Mutating an antibody Fv against a DUF1444 family protein

The target is a bacterial DUF1444 family protein: MYTYLQNRHLFEEGFTEDGLHSTALANLSLIPYKIHANSNIFSIIAGGDFEASMVLNKHILKYINKHFKCGVVAAIPARDIFAFAPVGEMPALRELNDVVERVGDTQDHPLVKWLIRYDGSHWSRLDG

The starting Fv, with its heavy and light chains each numbered sequentially: VH: EVHLQQSGPELVKPGASVKMSCKTSGYTSTNSRTHWMKQSHGKSLEWIGGIKTSNGKTTYNQKFKVRATLTVGRSSSTAYMDLRSLTSEDSAVYYCVRPGYQGGKENSVWGAGTTVTVSS VL: DIVLTQSPGSLTVSLGQRATISCRASESVDRYGIFFLHWYQQKPGQSPKLLIYRAYISAFGIPARFNGSGSGTDFALTINPVEADDVATYFCQQTKKRPHTFGGGTKLEIK

Predicted starting complex, target first:
Amino acid sequence: MYTYLQNRHLFEEGFTEDGLHSTALANLSLIPYKIHANSNIFSIIAGGDFEASMVLNKHILKYINKHFKCGVVAAIPARDIFAFAPVGEMPALRELNDVVERVGDTQDHPLVKWLIRYDGSHWSRLDG
Amino acid sequence: EVHLQQSGPELVKPGASVKMSCKTSGYTSTNSRTHWMKQSHGKSLEWIGGIKTSNGKTTYNQKFKVRATLTVGRSSSTAYMDLRSLTSEDSAVYYCVRPGYQGGKENSVWGAGTTVTVSS
Amino acid sequence: DIVLTQSPGSLTVSLGQRATISCRASESVDRYGIFFLHWYQQKPGQSPKLLIYRAYISAFGIPARFNGSGSGTDFALTINPVEADDVATYFCQQTKKRPHTFGGGTKLEIK
Repeated sequence: MYTYLQNRHLFEEGFTEDGLHSTALANLSLIPYKIHANSNIFSIIAGGDFEASMVLNKHILKYINKHFKCGVVAAIPARDIFAFAPVGEMPALRELNDVVERVGDTQDHPLVKWLIRYDGSHWSRLDG
Repeated sequence: EVHLQQSGPELVKPGASVKMSCKTSGYTSTNSRTHWMKQSHGKSLEWIGGIKTSNGKTTYNQKFKVRATLTVGRSSSTAYMDLRSLTSEDSAVYYCVRPGYQGGKENSVWGAGTTVTVSS
Repeated sequence: DIVLTQSPGSLTVSLGQRATISCRASESVDRYGIFFLHWYQQKPGQSPKLLIYRAYISAFGIPARFNGSGSGTDFALTINPVEADDVATYFCQQTKKRPHTFGGGTKLEIK
């Protein structure tokens, strides 16, 4: 229940951050990460504990804004997974949904079961 | 906190069927899947299939699909596996397994296993 | 089906030493840098216990001396230092594709 509500709170509010979170956001920017790319799918690799939280990382958001003018769709089905693709790429959308399905095969309480969209400023749930 | 209780051992003749059960106690998610595994003595594990407890949707290893049937009870707290047309090669321990989550980490919850012995 | 080949079949080490168990997959278990490969421990007479999931992440309650590594098709479980409680058979599993498959196992013994 509260894991779902916490994640819903972050994404239904569009990831807008107030000053109370500024220290946490600065700490996320210090975590080393790599971007894995294959076809039009990108994954953040950061050691297995913080990948999903990296949706708040300023450097990643700047990278997304620079390279994906129409925004991205992302999957964060577990804490160790942040995968994204450009908006409008239907094969990539199907592959992101497949990642969510494979996590669901082996997890009782996935973090976020749906895809999210970044529009250049905010994350929101991708309505289908 | 989640515990899986499996039905007791079965001794049967070739050609028979067995139906074994796996009852979940403790907290459970309606989206959870119960998987069934076979382990012959001294060997590795084989995945038989899985069933989503909320809606009964099944997936099967094609190797077992003809002879295995996975179901859930009306309460969704008990999963069943029916194995038909048994041979001596079906003698094994059969486990039910559910994913678990504890302390921010994944886990898996295994039943103690149901031993099936097929002898003539 | 994805075939997982473990080596060695058995391994004998002294207390306090490092043990390394290999798992090689017949095809990549990768989905976009995410490796759907897991490690289990099974002690005699007991059910398997999850140690490591998605190649690198410790399951709940697993000591830090268990560590997973590898990528693509080649993976390893390292136990360092080995303790007496680690006598068991170890299995890798992939869940990238159905059917889910397991390696043949590696038996660890202490000398």

All structures and binding effects described here are computed predictions, and none has been measured.

Round 1. Would heavy S29N with light R54V be a gain or a loss for binding?

Prediction: A loss. The mutations put an amide in CDR-H1 and take a positive charge out of CDR-L2. Neither the starting design nor this variant can be placed reliably on the target, so contacts cannot explain the drop. The starting design remains the reference, meaning the best design so far.

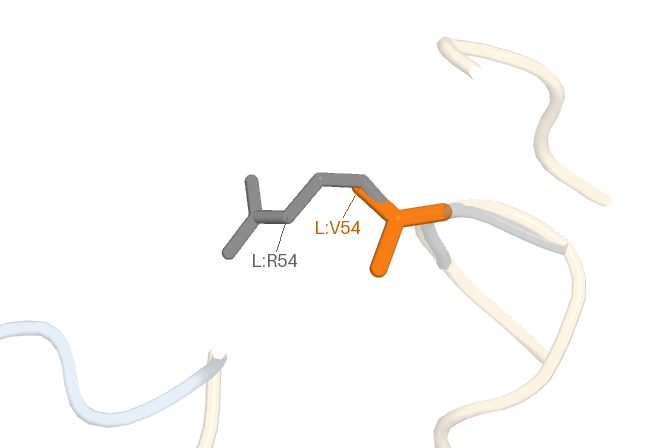
Light R54V, with the old binder laid onto the new pose, the old side chain gray and the new one orange; target residues, blue in close-ups, are too distant to be drawn. The close-ups each come from a single predicted structure, whose polar contacts are dashed; the discussion ignores those that don't recur across predictions.

Round 2. Is light R54Y together with light T95D worth making?

Prediction: Probably not; binding is expected to fall. An aromatic ring replaces the CDR-L2 arginine and an acid enters CDR-L3, both making the light chain more negative. There is still no dependable pose to interpret, and neither mutation is kept.

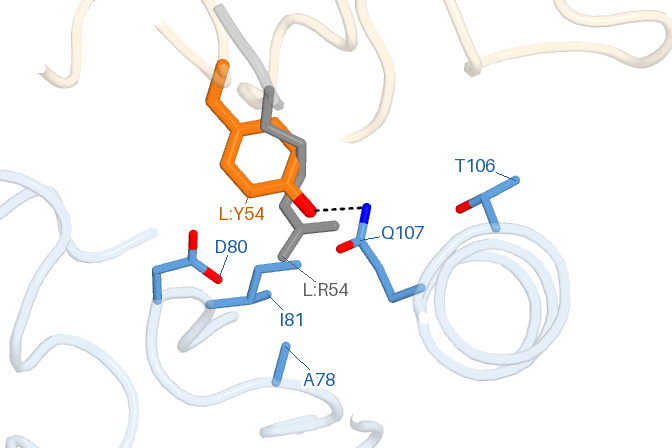
Light R54Y, with target A78, D80, I81, T106 and Q107.

Round 3. What affinity change is expected from heavy R33K with light F36W?

Prediction: An increase. A well-defined pose appears, in which heavy K33 in CDR-H1 forms salt bridges with target E101 and D105, while light W36 in CDR-L1 rests against target R102. Tryptophan's broad ring is a plausible partner for arginine, but the mutations arrive together, so neither can take the credit. Both enter the reference.

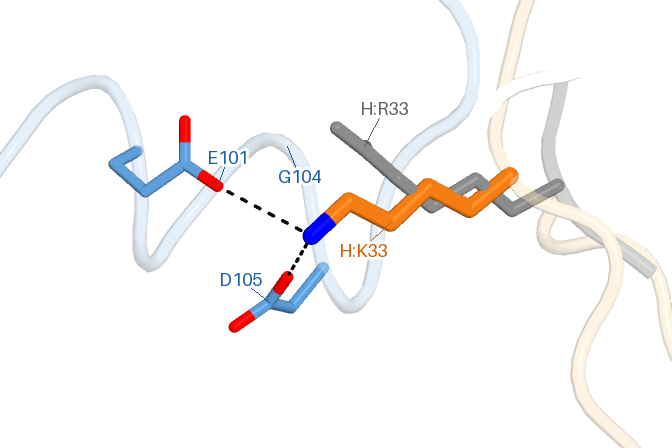
Heavy R33K, with target E101, G104 and D105.

Round 4. Does light G33T lose or gain affinity relative to the reference?

Prediction: It loses a great deal. Light G33 in CDR-L1 only grazes target H36 and I45, and with threonine there the pose becomes uncertain. The loop may need glycine's small size or backbone freedom, which a branched side chain cannot offer. Glycine stays.

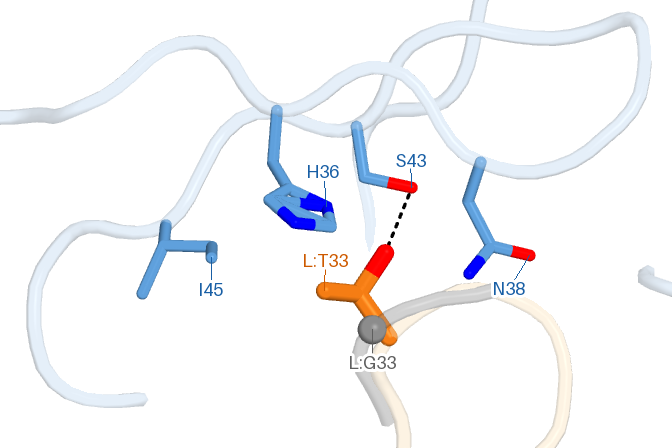
Light G33T, with target H36, N38, S43 and I45.

Round 5. Is binding worse or better with heavy K33R and light R31S?

Prediction: Far worse. In the reference, heavy K33 pairs with target E101 and D105, while light R31 in CDR-L1 forms a salt bridge with target E95 and lies against target R102 despite their like charges. The variant has no clear pose. Because the heavy mutation preserves charge, the short, neutral serine is the likelier cause, though it is not tested alone. Both are dropped.

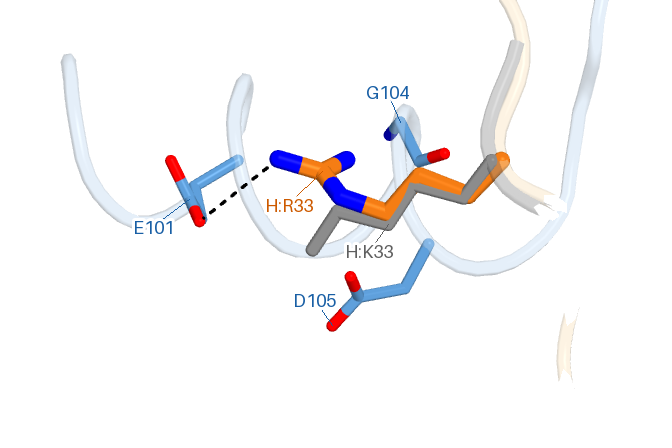
Heavy K33R, with target E101, G104 and D105.

Round 6. Do heavy N31Y and heavy K33R cost anything in binding?

Prediction: No cost; binding roughly holds. Heavy N31 in CDR-H1 just brushes target D108, whereas tyrosine hydrogen-bonds to the backbone of target V100 and G104 and nestles against those residues, V103, P110 and K113. Heavy R33 keeps the salt bridges and adds hydrogen bonds to the target backbone at E101 and G104. However, heavy H35 loses its hydrogen bond to target D105, and heavy Y101 its packing against target Q107. The gains and losses may cancel, and the reference stands.

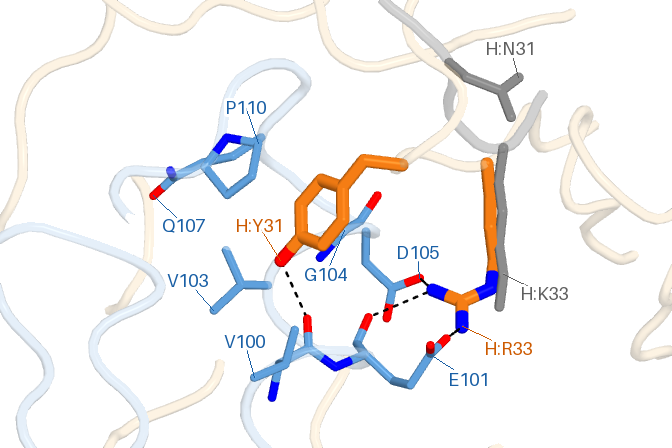
Heavy N31Y and K33R, with the old binder laid onto the new pose, among target residues including V100, E101, G104, D105 and P110.

Round 7. Would heavy P99H be a gain or a loss?

Prediction: Neither one. Heavy P99 in CDR-H3 sits against target T106 and Q107. Histidine keeps the first contact and trades the second for a backbone-to-backbone hydrogen bond with target D108, while the backbone of light Y32 gains a hydrogen bond to target N38. The exchange seems about even, and proline stays.

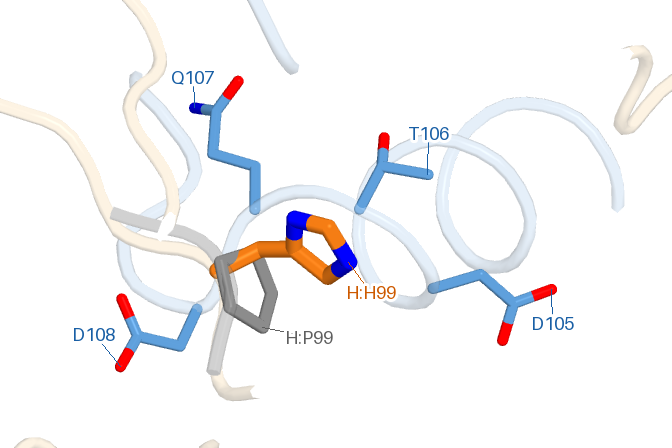
Heavy P99H, with target D105, T106, Q107 and D108.

Round 8. Is it worth combining heavy K33R, light I57L and light K96N?

Prediction: Probably, yes; a gain in binding is expected. Heavy R33 retains the salt bridges to target E101 and D105, and light L57 in CDR-L2 lies against target G48 and D80 as isoleucine does. In CDR-L3, light N96 keeps a backbone hydrogen bond to target R102 and adds one from its side chain. A neutral amide may suit that arginine better than a positive lysine does, although its effect is not isolated. All three mutations are carried forward.

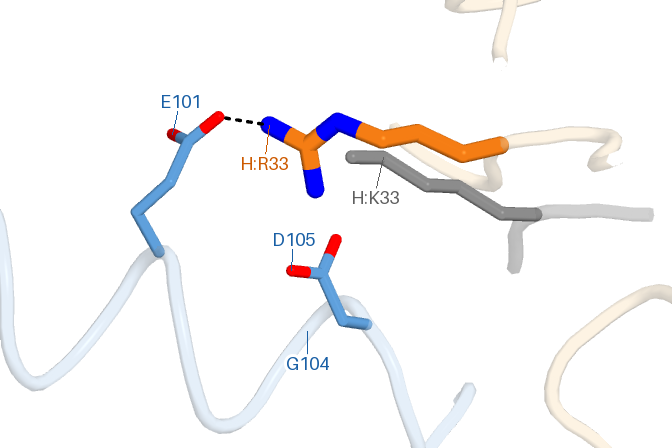
Heavy K33R, shown beside target E101, G104 and D105.

Round 9. What affinity change is expected from heavy K105S, light R31L and light L57D?

Prediction: A large decrease. Heavy K105 in CDR-H3 has no lasting target contact to lose. Leucine, however, cannot replace the salt bridge from light R31 to target E95, and light D57 puts an acid where leucine meets target G48 and the acidic D80. Either light mutation could be harmful, but without a reliable pose the cause stays open. None is kept.

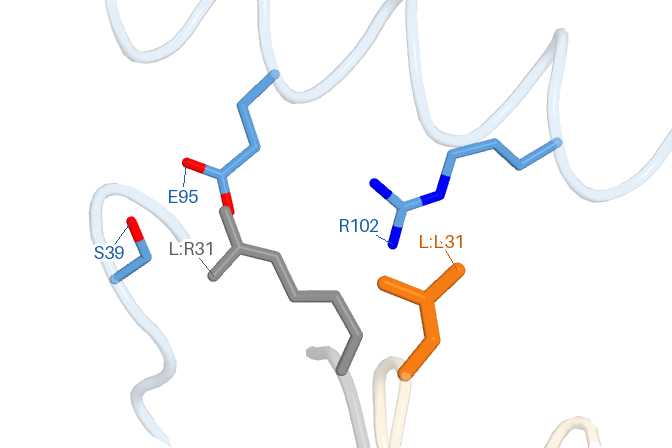
Light R31L, with target S39, E95 and R102.

Round 10. Does light R54F lose or gain affinity relative to the reference?

Prediction: It loses heavily. Light R54 forms a salt bridge with target D80 and leans on target I81; with phenylalanine, the binder finds no settled placement. A ring can pack but cannot pair with an acid, so the charge probably matters. That also fits the losses in rounds 1 and 2, where valine and tyrosine accompany other mutations. Arginine stays.

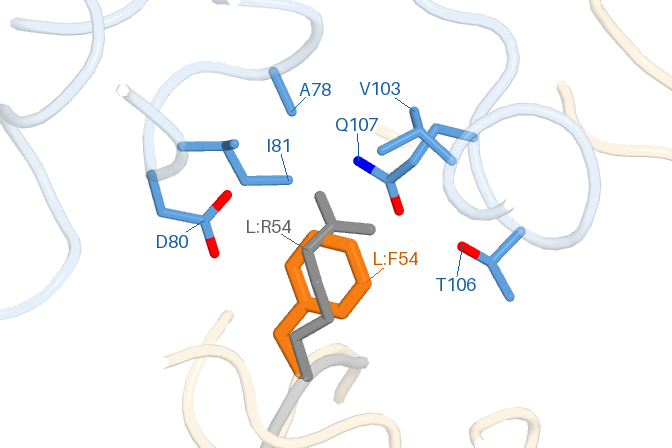
Light R54F, with target A78, D80, I81, V103, T106 and Q107.

Round 11. Is binding worse or better with heavy H35N?

Prediction: Neither; essentially unchanged. In this comparison, histidine and asparagine at this CDR-H1 position both make only glancing contact with target D105, so there seems little to gain or lose. The reference keeps histidine.

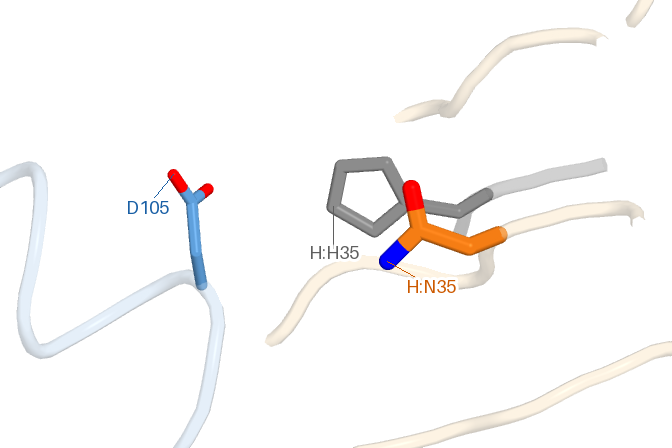
Heavy H35N, with target D105.

Round 12. Does light R31K cost anything in binding?

Prediction: No cost to speak of. Lysine still lies against target R102, losing the salt bridge to target E95 but also the close approach of like charges. Elsewhere, light W36 gains packing with target V103, and light H100 with target D105. Set beside the serine and leucine variants, this suggests that a long, positive side chain matters more than that particular salt bridge. The reference keeps arginine.

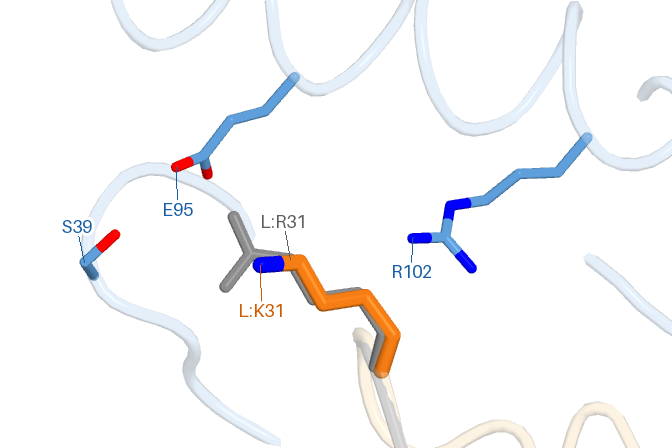
Light R31K, with target S39, E95 and R102.

Round 13. Would heavy R33Y with heavy E106V be a gain or a loss?

Prediction: Neither one. Tyrosine gives up the salt bridges to target E101 and D105 and only skims those residues, while valine in CDR-H3 meets target Q107 as glutamate does. The contacts do not explain why losing the bridges is tolerated; they may be dispensable, or valine may compensate. The pair is not adopted.

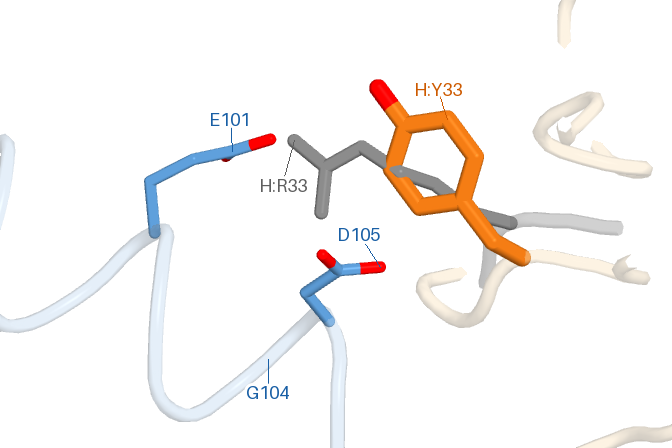
Heavy R33Y, with target E101, G104 and D105.

Round 14. Is heavy K105R worth making?

Prediction: Probably, yes; binding is expected to improve. Where lysine has no stable partner, arginine forms a salt bridge with target D49, probably helped by its longer reach and broad charged tip. Light W36 also gains packing with target V103, and light H100 with target D105. Those contacts appear in round 12 without a net benefit, which points to the new salt bridge as the reason. This variant becomes the reference.

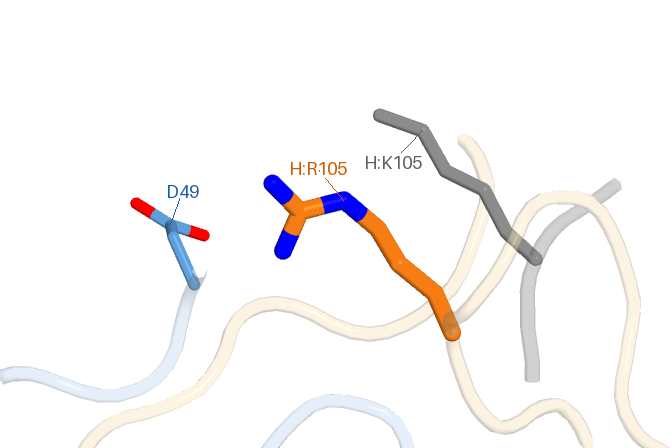
Heavy K105R and target D49, with the old binder laid onto the new pose.

Round 15. What affinity change is expected from heavy G100Y, heavy Y101L and light R31S?

Prediction: A decrease. In CDR-H3, heavy G100 lightly touches target T106, Q107 and D108, whereas the bulky tyrosine brushes only D108. Heavy L101 preserves packing with target Q107 and H109 and a backbone hydrogen bond to target D108, but loses tyrosine's hydrogen bond to the backbone of target R79. Light S31 hydrogen-bonds to target R102 instead of lying along it, and the bridge to target E95 disappears. Any of these changes could contribute, and all three mutations are dropped.

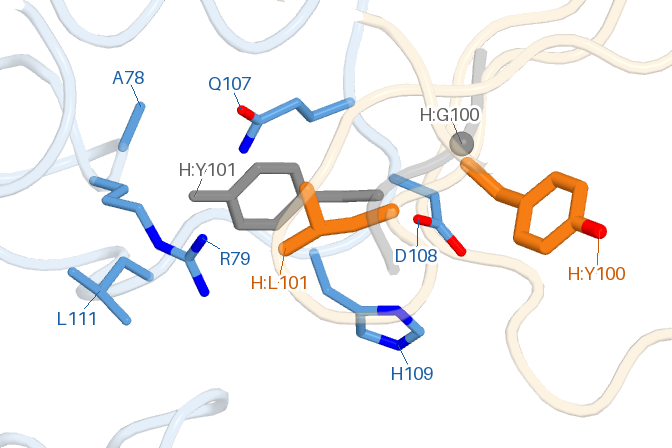
Heavy G100Y and Y101L, with target A78, R79, Q107, D108, H109 and L111.

Round 16. Does the variant with heavy P99M, light G33T and light N96E lose or gain affinity?

Prediction: It loses by a wide margin. Heavy M99 keeps contact with target T106 but not Q107, and light E96 retains only the backbone hydrogen bond to target R102. Light T33 presses against target H36 and I45, yet light R31 loses its hold on target E95 and R102, and light Y32 its backbone hydrogen bond to target N38. Threonine may be displacing CDR-L1, consistent with round 4, though the other mutations may add to the loss. The reference stands.

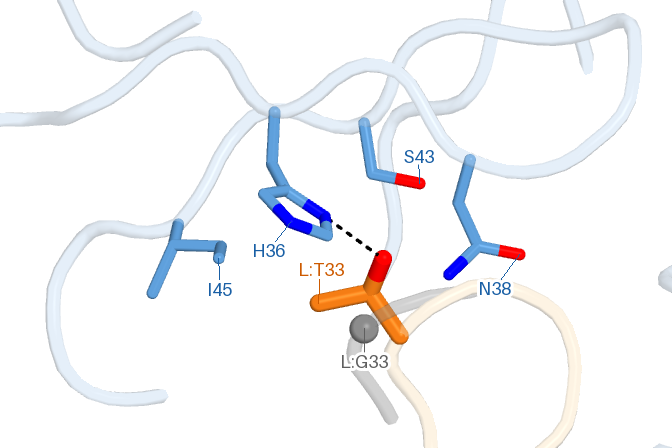
Light G33T, shown beside target H36, N38, S43 and I45.

The best design overall comes from round 14 and is predicted to bind far better than the start, with a confidently modelled interface. It carries heavy K105R and light F36W, I57L and K96N, with heavy position 33 back at its original arginine.

Its sequence is: VH: EVHLQQSGPELVKPGASVKMSCKTSGYTSTNSRTHWMKQSHGKSLEWIGGIKTSNGKTTYNQKFKVRATLTVGRSSSTAYMDLRSLTSEDSAVYYCVRPGYQGGRENSVWGAGTTVTVSS VL: DIVLTQSPGSLTVSLGQRATISCRASESVDRYGIFWLHWYQQKPGQSPKLLIYRAYLSAFGIPARFNGSGSGTDFALTINPVEADDVATYFCQQTNKRPHTFGGGTKLEIK

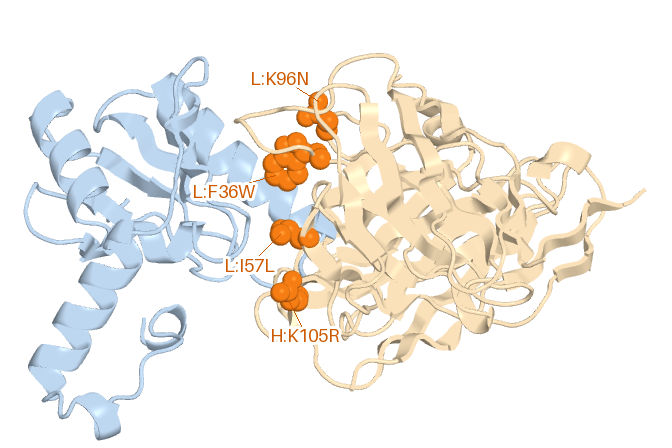
The whole final complex, with the target pale blue, the binder pale orange and side chains that differ from the start as orange spheres.

For this target, the predictions favor positive side chains facing its acids, most clearly light R54 at target D80 and heavy R105 at target D49. Light position 31, near target E95, accepts arginine or lysine. Heavy R33 pairs with target E101 and D105 but appears more tolerant of change, and light R98, never varied, also pairs with target D105.

Around target R102, the favored designs have an aromatic light W36 and a neutral, hydrogen-bonding light N96, along with a hydrophobic light L57 at target G48 and D80; each arrives with other mutations. Tyrosines supply both packing and hydrogen bonds, with heavy Y101 reaching target R79 and Q107 to H109, and the unvaried light Y32 lying among target N38, I41, E95, D98 and V99.

The predictions favor keeping glycine at light 33 and avoiding uncharged replacements for light R54. On the weaker evidence of combined mutations, they also argue against serine or leucine at light 31, acids at light 57 or 96, and replacing heavy G100 and Y101 with tyrosine and leucine.